# Nanobody design against a bacterial DUF7660 domain-containing protein

The target was a DUF7660 domain-containing protein from bacteria, possibly a single domain of a longer chain.

Target sequence: MEDIHSRSEFVRFLENFRAEFQSSDFENTTLENFLEAMQFWIEDMDGYYQNMGKPECLGEETLTWQMLVDILEAARIYE

The binder was a nanobody (VHH) of 112 residues.

Starting design: EVQLVESGGGLVQAGGSLRLSCVASGITRGLLLAAWYRQPPGNERDWVATILVRTTRYADSVKGRFTVSRDNAKNTLYLQMNSLEPEDTATYYCWDERRNIWGQGTLVTVSS

Computed backbone of the complex, before any changes:
Amino acid sequence: MEDIHSRSEFVRFLENFRAEFQSSDFENTTLENFLEAMQFWIEDMDGYYQNMGKPECLGEETLTWQMLVDILEAARIYE
Amino acid sequence: EVQLVESGGGLVQAGGSLRLSCVASGITRGLLLAAWYRQPPGNERDWVATILVRTTRYADSVKGRFTVSRDNAKNTLYLQMNSLEPEDTATYYCWDERRNIWGQGTLVTVSS
Repeated sequence: MEDIHSRSEFVRFLENFRAEFQSSDFENTTLENFLEAMQFWIEDMDGYYQNMGKPECLGEETLTWQMLVDILEAARIYE
Repeated sequence: EVQLVESGGGLVQAGGSLRLSCVASGITRGLLLAAWYRQPPGNERDWVATILVRTTRYADSVKGRFTVSRDNAKNTLYLQMNSLEPEDTATYYCWDERRNIWGQGTLVTVSS
């Protein structure tokens, strides 16, 4: 799936994300665990973007629609 | 013990195709956050592609030619490489980024 750049693309992503809630890929099954994983990813995510050579995604004031997708996908499986 | 094993490398003529495989053993649901890297002879290891669950990203040099996919039932990550160029010659490594585990690599040689 290519990067998204708009609110409407993100809404469509969320529809799919919700529909796959019972997928075997969903490891953090409580709200508390999901939020904890989200916190840990956000603390560490600069490394993810640095590894891909995407300096535009670094910094404390940068948040794009695609970064929100990344946060939600990581929160499913990150520890 | 968790292990990643790459396979599918070999010698191919320019313009050809190869599919690399990376099988994760010793875990379930491996390779959900994973990447392909390559190391050209005499050079540093370069990022090729990453998958985060369903989101795939590619280095500019391989966009449109390479495709990452994952088969969850087989715990296997794939790299489909099309329209290969001599500059794609490298040892290709699979990395489970979540667990920080590397495979041993598979050599791809693209000849003119």

The site on the target combined helical residues, including W41, Y48, M52, D70, E73 and I77, with loop residues such as D25, E27 and E79. Numbering runs sequentially along each chain and follows no antibody scheme.

All structures and binding effects described here came from computational prediction, with no laboratory measurement behind them. In each round, a script made one or two changes to the incumbent, the best design up to that point.

## Round 1: L32->G

L32->G against the incumbent: the predicted advantage went to the incumbent. In CDR1, L32 had rested against the target's I77, which glycine hardly reached. The binder's R57 also lost its hydrogen bond to the target's Y48. Removing the side chain may have cost contact or loosened the loop, and leucine stayed.

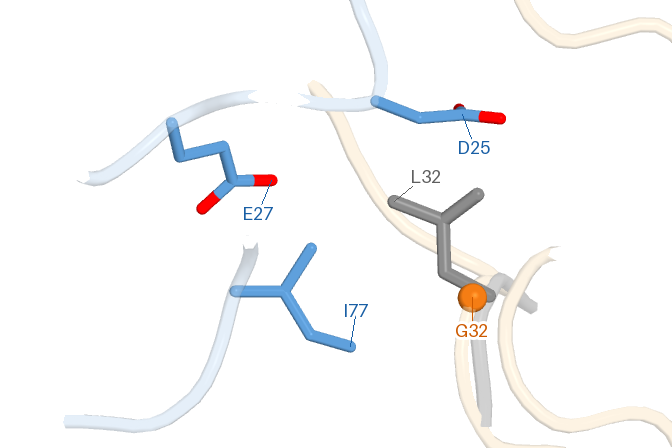
L32->G near the target's D25, E27 and I77, with the old side chain in gray, the new one in orange and target residues in blue. Only one of the repeated predictions is pictured each time, with dashes for its possible hydrogen bonds; the discussion ignores those that don't recur across predictions.

## Round 2: R57->H and E97->F

Under R57->H and E97->F, modelled binding was worse. In CDR2, R57 had formed salt bridges with the target's D3 and D70 and a hydrogen bond with Y48. Histidine gave these up and lay against the target's M52 and Q66. In CDR3, phenylalanine traded E97's hydrogen bond to the target's N51 for contact with Y48.

The binder's T50 and L52 also lost contact with the target's M52 and Y48, respectively. The loss could not be assigned to either change, and the pair was dropped.

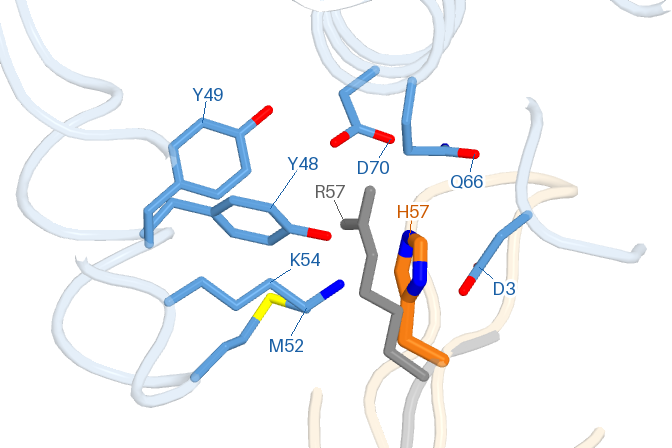
R57->H among the target's D3, Y48, M52, K54, Q66 and D70.

## Round 3: L32->S

Relative to the incumbent, L32->S left the predicted association about the same. Serine still touched the target's I77, and the binder's V53 gained contact with the target's D25. Since a small polar residue could stand in for leucine, this position apparently did not depend on hydrophobic bulk. The starting design remained the incumbent.

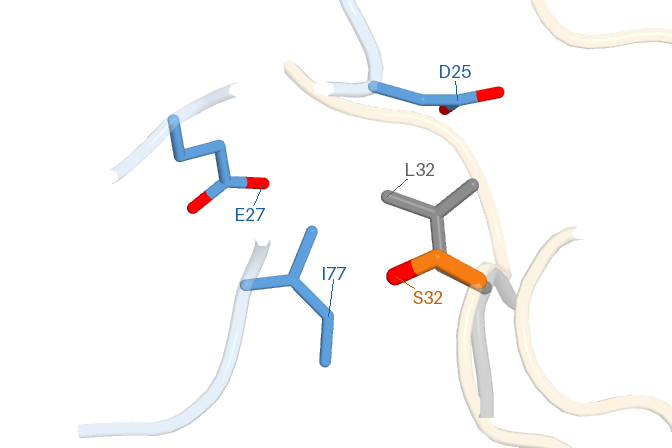
L32->S beside the target's D25, E27 and I77.

## Round 4: L33->Y

L33->Y was predicted to be highly detrimental to binding. In CDR1, L33 had nestled against the target's aromatic W41 and Y48. With tyrosine, the nanobody could not be placed reliably, so there were no new contacts to interpret. A rigid ring tipped with a hydroxyl may have been too much for that space. Leucine was retained.

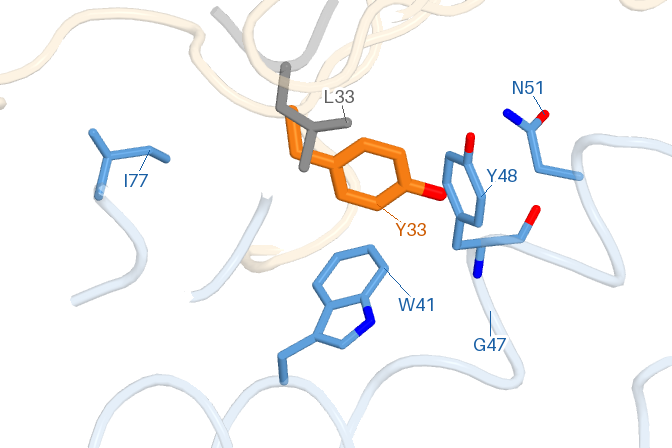
L33->Y with the target's W41, Y48, N51 and I77.

## Round 5: L52->I and R57->H

The computed verdict on L52->I with R57->H was a large gain in affinity. In CDR2, isoleucine kept leucine's contacts with the target's W41, D70, E73 and A74, but left Y48. Histidine again gave up arginine's salt bridges, but this time it hydrogen-bonded to the target's D70 and lay against M52, K54 and Q66.

Elsewhere, the binder's R29 gained a salt bridge to the target's E27, its T55 a hydrogen bond to Q66, and its R54 contact with E73. The binder's L32 drew back from I77, and its E97 lost the bond to N51.

Histidine had fared differently with another partner in round 2, which suggested that isoleucine, branching close to the backbone, helped seat the loop. Neither change was tested alone, however. Both were carried forward in the new incumbent.

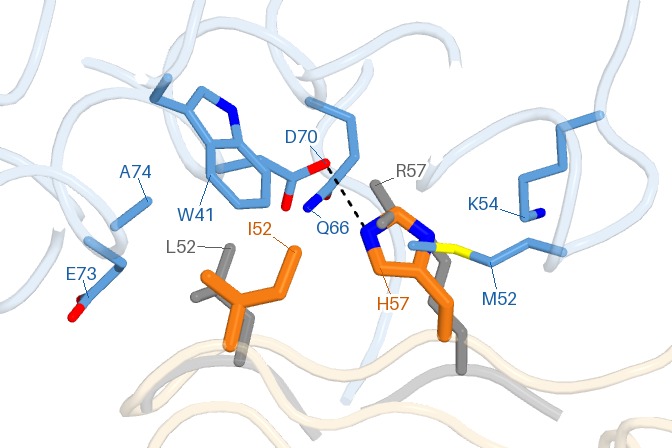
L52->I and R57->H against the target's W41, M52, K54, Q66, D70, E73 and A74.

## Round 6: L32->K and R54->E

L32->K with R54->E against the incumbent: the predicted advantage went to the variant. L32 had by then only grazed the target's I77. Lysine instead formed salt bridges with the target's D25 and E27 and a hydrogen bond to the backbone of S24, a natural match for this acidic loop.

The CDR2 change was more mixed. R54 had paired with the target's E20 but sat near the positive R76. Glutamate removed that repulsion and made a backbone hydrogen bond to the target's E73, yet brought its own negative charge near E20 and D25. An unfavorable approach between the binder's K63 and the target's K54 also disappeared. Lysine offered the simpler explanation, but the gain belonged to the pair, and both entered the incumbent.

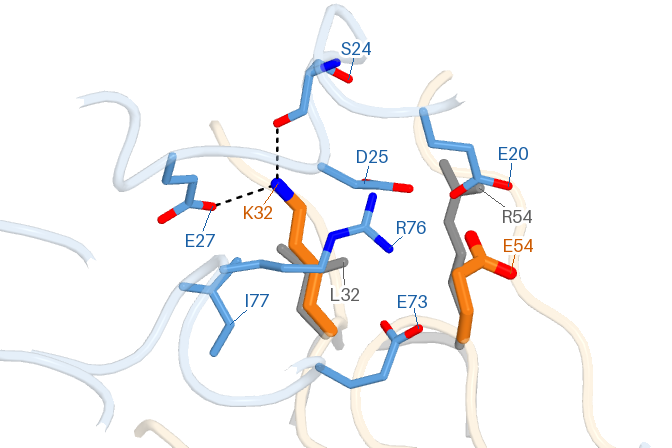
L32->K and R54->E near the target's E20, S24, D25, E27, E73 and R76.

## Round 7: E97->Y

Under E97->Y, computed binding was better. E97, no longer bonded to the target's N51, had been leaning on Y48. Tyrosine kept that contact, and the binder's L33 gained one with the target's I77. An aromatic ring was plausibly a better neighbor for Y48 than a charged carboxylate. This variant became the incumbent.

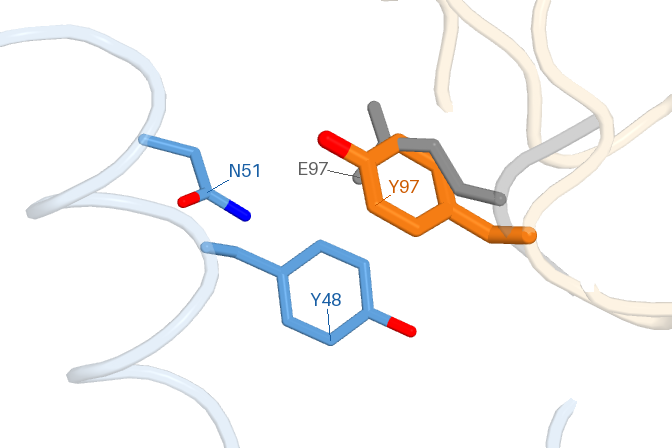
E97->Y beside the target's Y48 and N51.

## Round 8: R98->D

Relative to the incumbent, R98->D weakened the modelled association. In CDR3, R98 had formed salt bridges with the target's E27 and E79, while touching I77 and hydrogen-bonding to its backbone. Aspartate held no lasting contact, as might be expected of a short acid facing other acids. The binder's R29 picked up a bond to the I77 backbone but lay less closely against E27, and its L33 lost contact with I77. Arginine stayed.

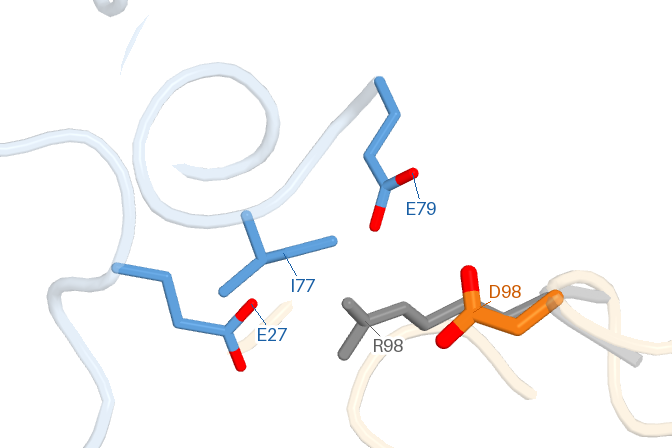
R98->D with the target's E27, I77 and E79.

## Round 9: T50->I

T50->I was predicted to be strongly detrimental to binding. In CDR2, T50 had touched the target's M52, and isoleucine reached Y48 as well. The binder's H57 exchanged its packing against the target's K54 for a hydrogen bond. These contacts did not explain so large a loss, though added bulk or the missing hydroxyl may have mattered. Threonine was kept.

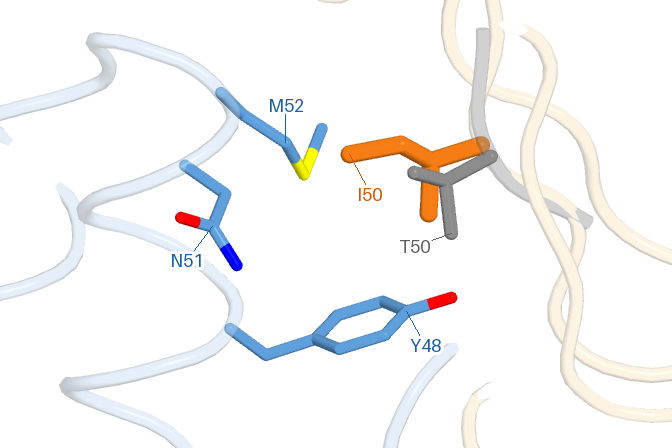
T50->I next to the target's Y48, N51 and M52.

## Round 10: I52->L and E54->T

The prediction for I52->L with E54->T was a large loss in affinity. Leucine kept isoleucine's contacts with the target's D70, E73 and A74 but lost W41. Threonine shed glutamate's like-charge neighbors and added a hydrogen bond to the target's E73, both seemingly favorable.

However, the binder's L33 lost the target's I77 and Y78, and its T55 lost the bond to Q66, while its T50 gained contact with Y48. The pattern suggested a shift in how the loops were seated. Neither change was adopted.

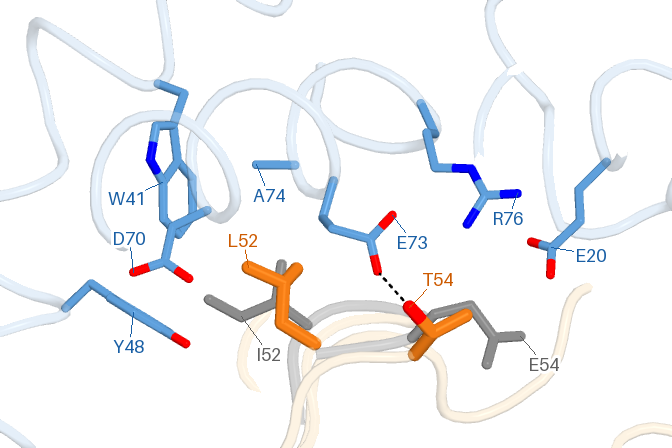
I52->L and E54->T among the target's E20, W41, D70, E73, A74 and R76.

## Round 11: K32->E and L33->M

K32->E with L33->M against the incumbent: the incumbent had a large predicted advantage. Glutamate lost all of lysine's interactions with the target's S24, D25 and E27, whereas methionine preserved leucine's contacts with W41, Y48, I77 and Y78. The binder's R29 moved its salt bridge from the target's E27 to D25, its V53 left D25, and its T55 gained a bond to D70. Charge reversal beside the acidic loop was the likelier cause, although methionine could not be cleared. The incumbent stood.

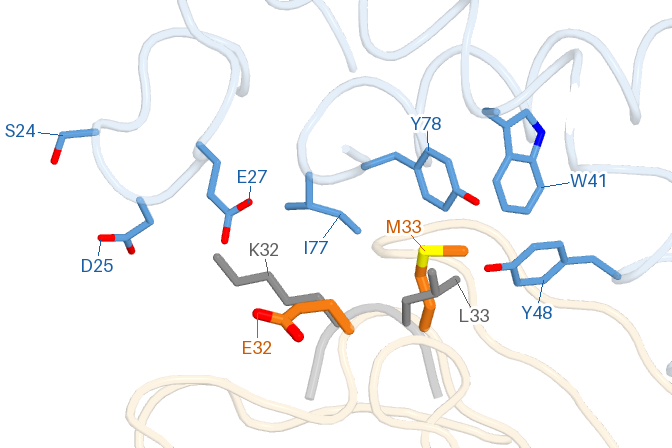
K32->E and L33->M with the target's S24, D25, E27, W41, Y48, I77 and Y78.

## Round 12: R98->K

Under R98->K, predicted binding was worse. Lysine kept the positive charge but only brushed the target's E27 and E79, and it lost arginine's hold on I77. Charge alone therefore seemed insufficient. Arginine's longer reach and broad guanidinium group probably let it engage the acids and the backbone together, and it was retained.

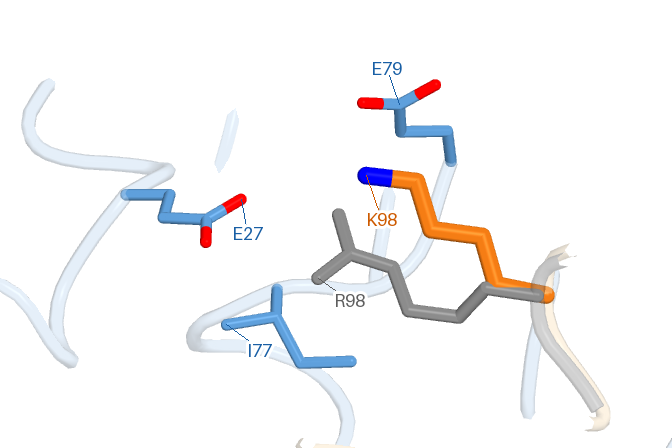
R98->K near the target's E27, I77 and E79.

## Round 13: Y97->F and R98->L

Relative to the incumbent, Y97->F with R98->L greatly weakened the computed association. Phenylalanine touched the target's Y48 as tyrosine had. Leucine replaced arginine's salt bridges and backbone bond with a contact to the target's Y78. The binder's K32 lost its bond to the target's S24, its L33 left Y48, and its V53 left D25, although its R29 and T55 found new contacts.

Losing arginine fitted the earlier results at position 98, but tyrosine's hydroxyl might also have contributed. Both changes were discarded.

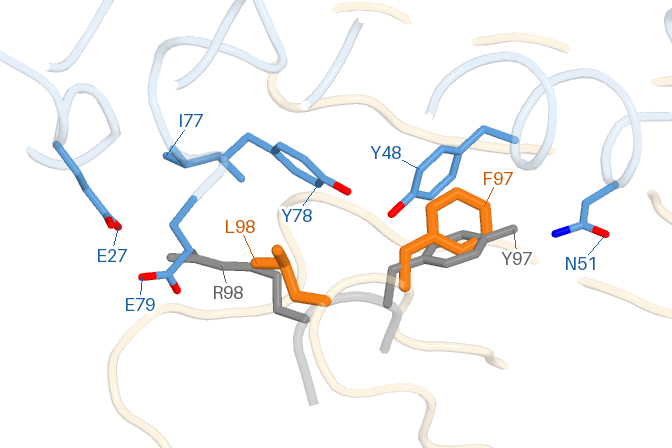
Y97->F and R98->L beside the target's E27, Y48, I77, Y78 and E79.

## Round 14: K32->N and T50->Y

K32->N with T50->Y was expected to be severely detrimental to binding. Asparagine abandoned lysine's bonds to the target's acidic loop and touched I77 instead. Tyrosine spread beyond threonine's contact with the target's M52 to Y48 and N51. Meanwhile the binder's L33, T55 and H57 lost contact with the target's Y48, V69 and K54, respectively. Lost charge pairing and crowding at position 50 were both plausible causes, and the incumbent was unchanged.

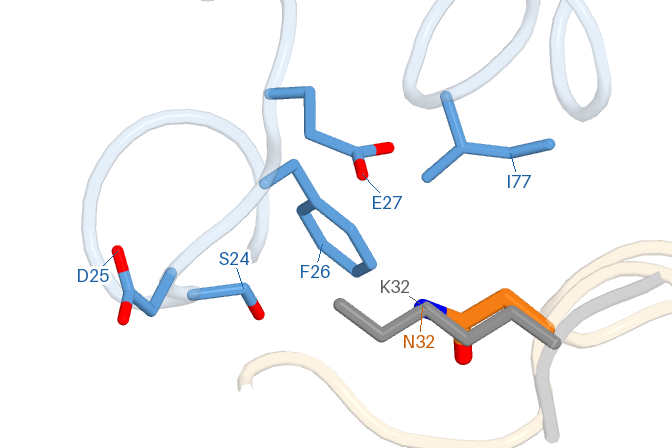
K32->N with the target's S24, D25, F26, E27 and I77.

## Round 15: L33->F

The modelled result for L33->F was a loss in affinity. Phenylalanine kept leucine's contacts with the target's W41, Y48 and Y78 but lost I77. The binder's E54 moved away from the target's like-charged E20, without rescuing the design. Together with tyrosine in round 4, this suggested that the patch suited an aliphatic side chain better than a ring. Leucine stayed.

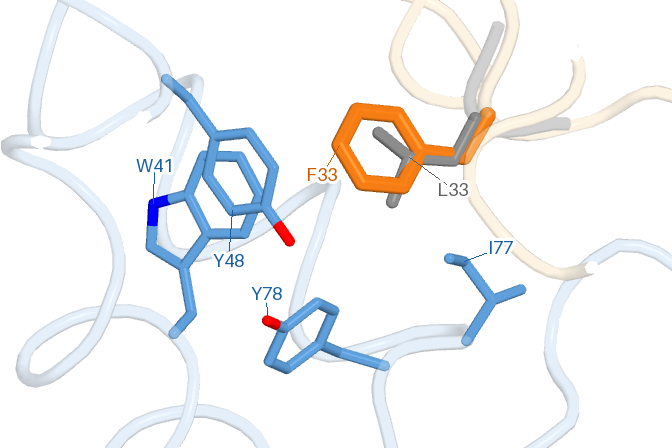
L33->F against the target's W41, Y48, I77 and Y78.

## Round 16: I52->L and E54->Q

I52->L with E54->Q against the incumbent: the prediction favored the incumbent by a wide margin. Leucine again lost the target's W41. Glutamine hydrogen-bonded to the target's E20 but gave up glutamate's contacts with E73. The binder's K32, Y37 and T50 gained contacts, but as in round 10, its L33 lost the target's I77 and Y78 and its T55 lost the bond to Q66.

The same losses with different residues at position 54 pointed toward leucine, though both variants also lacked glutamate. The pair was dropped.

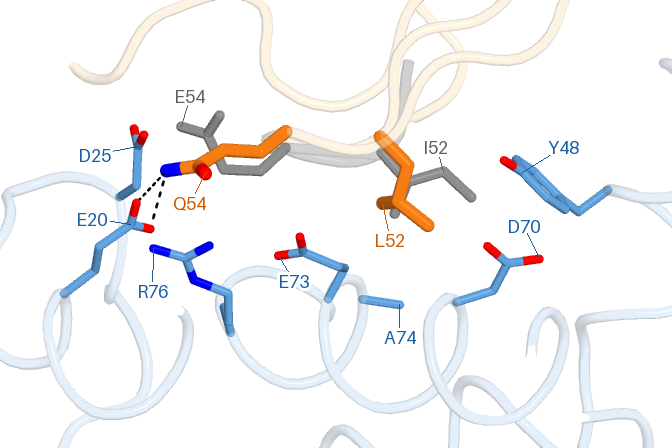
I52->L and E54->Q among the target's E20, D25, D70, E73, A74 and R76.

## The final design

The best design was the incumbent from round 7, carrying L32->K, L52->I, R54->E, R57->H and E97->Y. It was predicted to bind far better than the starting design, and its interface was modelled with confidence.

Final design: EVQLVESGGGLVQAGGSLRLSCVASGITRGLKLAAWYRQPPGNERDWVATIIVETTHYADSVKGRFTVSRDNAKNTLYLQMNSLEPEDTATYYCWDYRRNIWGQGTLVTVSS

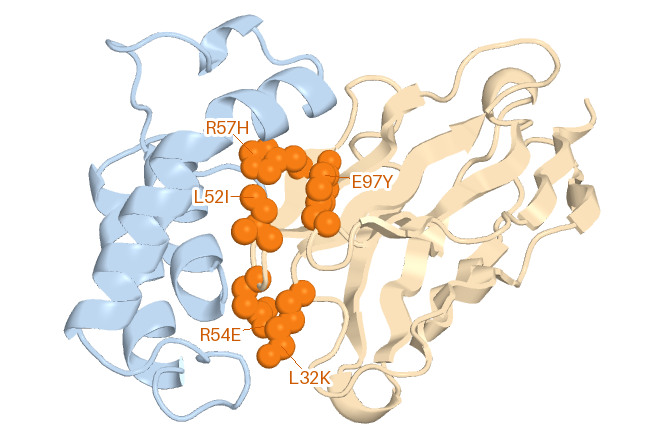
The whole final complex, with the target in pale blue, the binder in pale orange and the side chains that differ from the start as orange spheres.

## What this target wants from a binder

The predictions favored positive side chains facing the target's D25, E27 and E79. On the binder, that meant arginine at 98, where even lysine fell short, and lysine at 32, although the latter was only tested alongside other changes. The binder's R29 and framework R70 also formed salt bridges in this region but were never varied.

Around the target's W41, Y48 and M52, the models favored a close fit over added bulk: leucine at binder position 33, threonine at 50, isoleucine at 52 and tyrosine at 97. Along the target's Q66 to A74, they favored the binder's I52 together with H57, supported by a hydrogen bond from T55. Glutamate at binder position 54 belonged to the best design, but its own contribution remained unresolved.

The changes the predictions disfavored were rings at binder position 33, larger side chains at 50, acids at 32 or 98, any tested replacement of R98, and leucine restored at 52 with glutamate lost at 54. New contacts did not ensure a better predicted binder, and several losing designs gained them while giving up established ones elsewhere.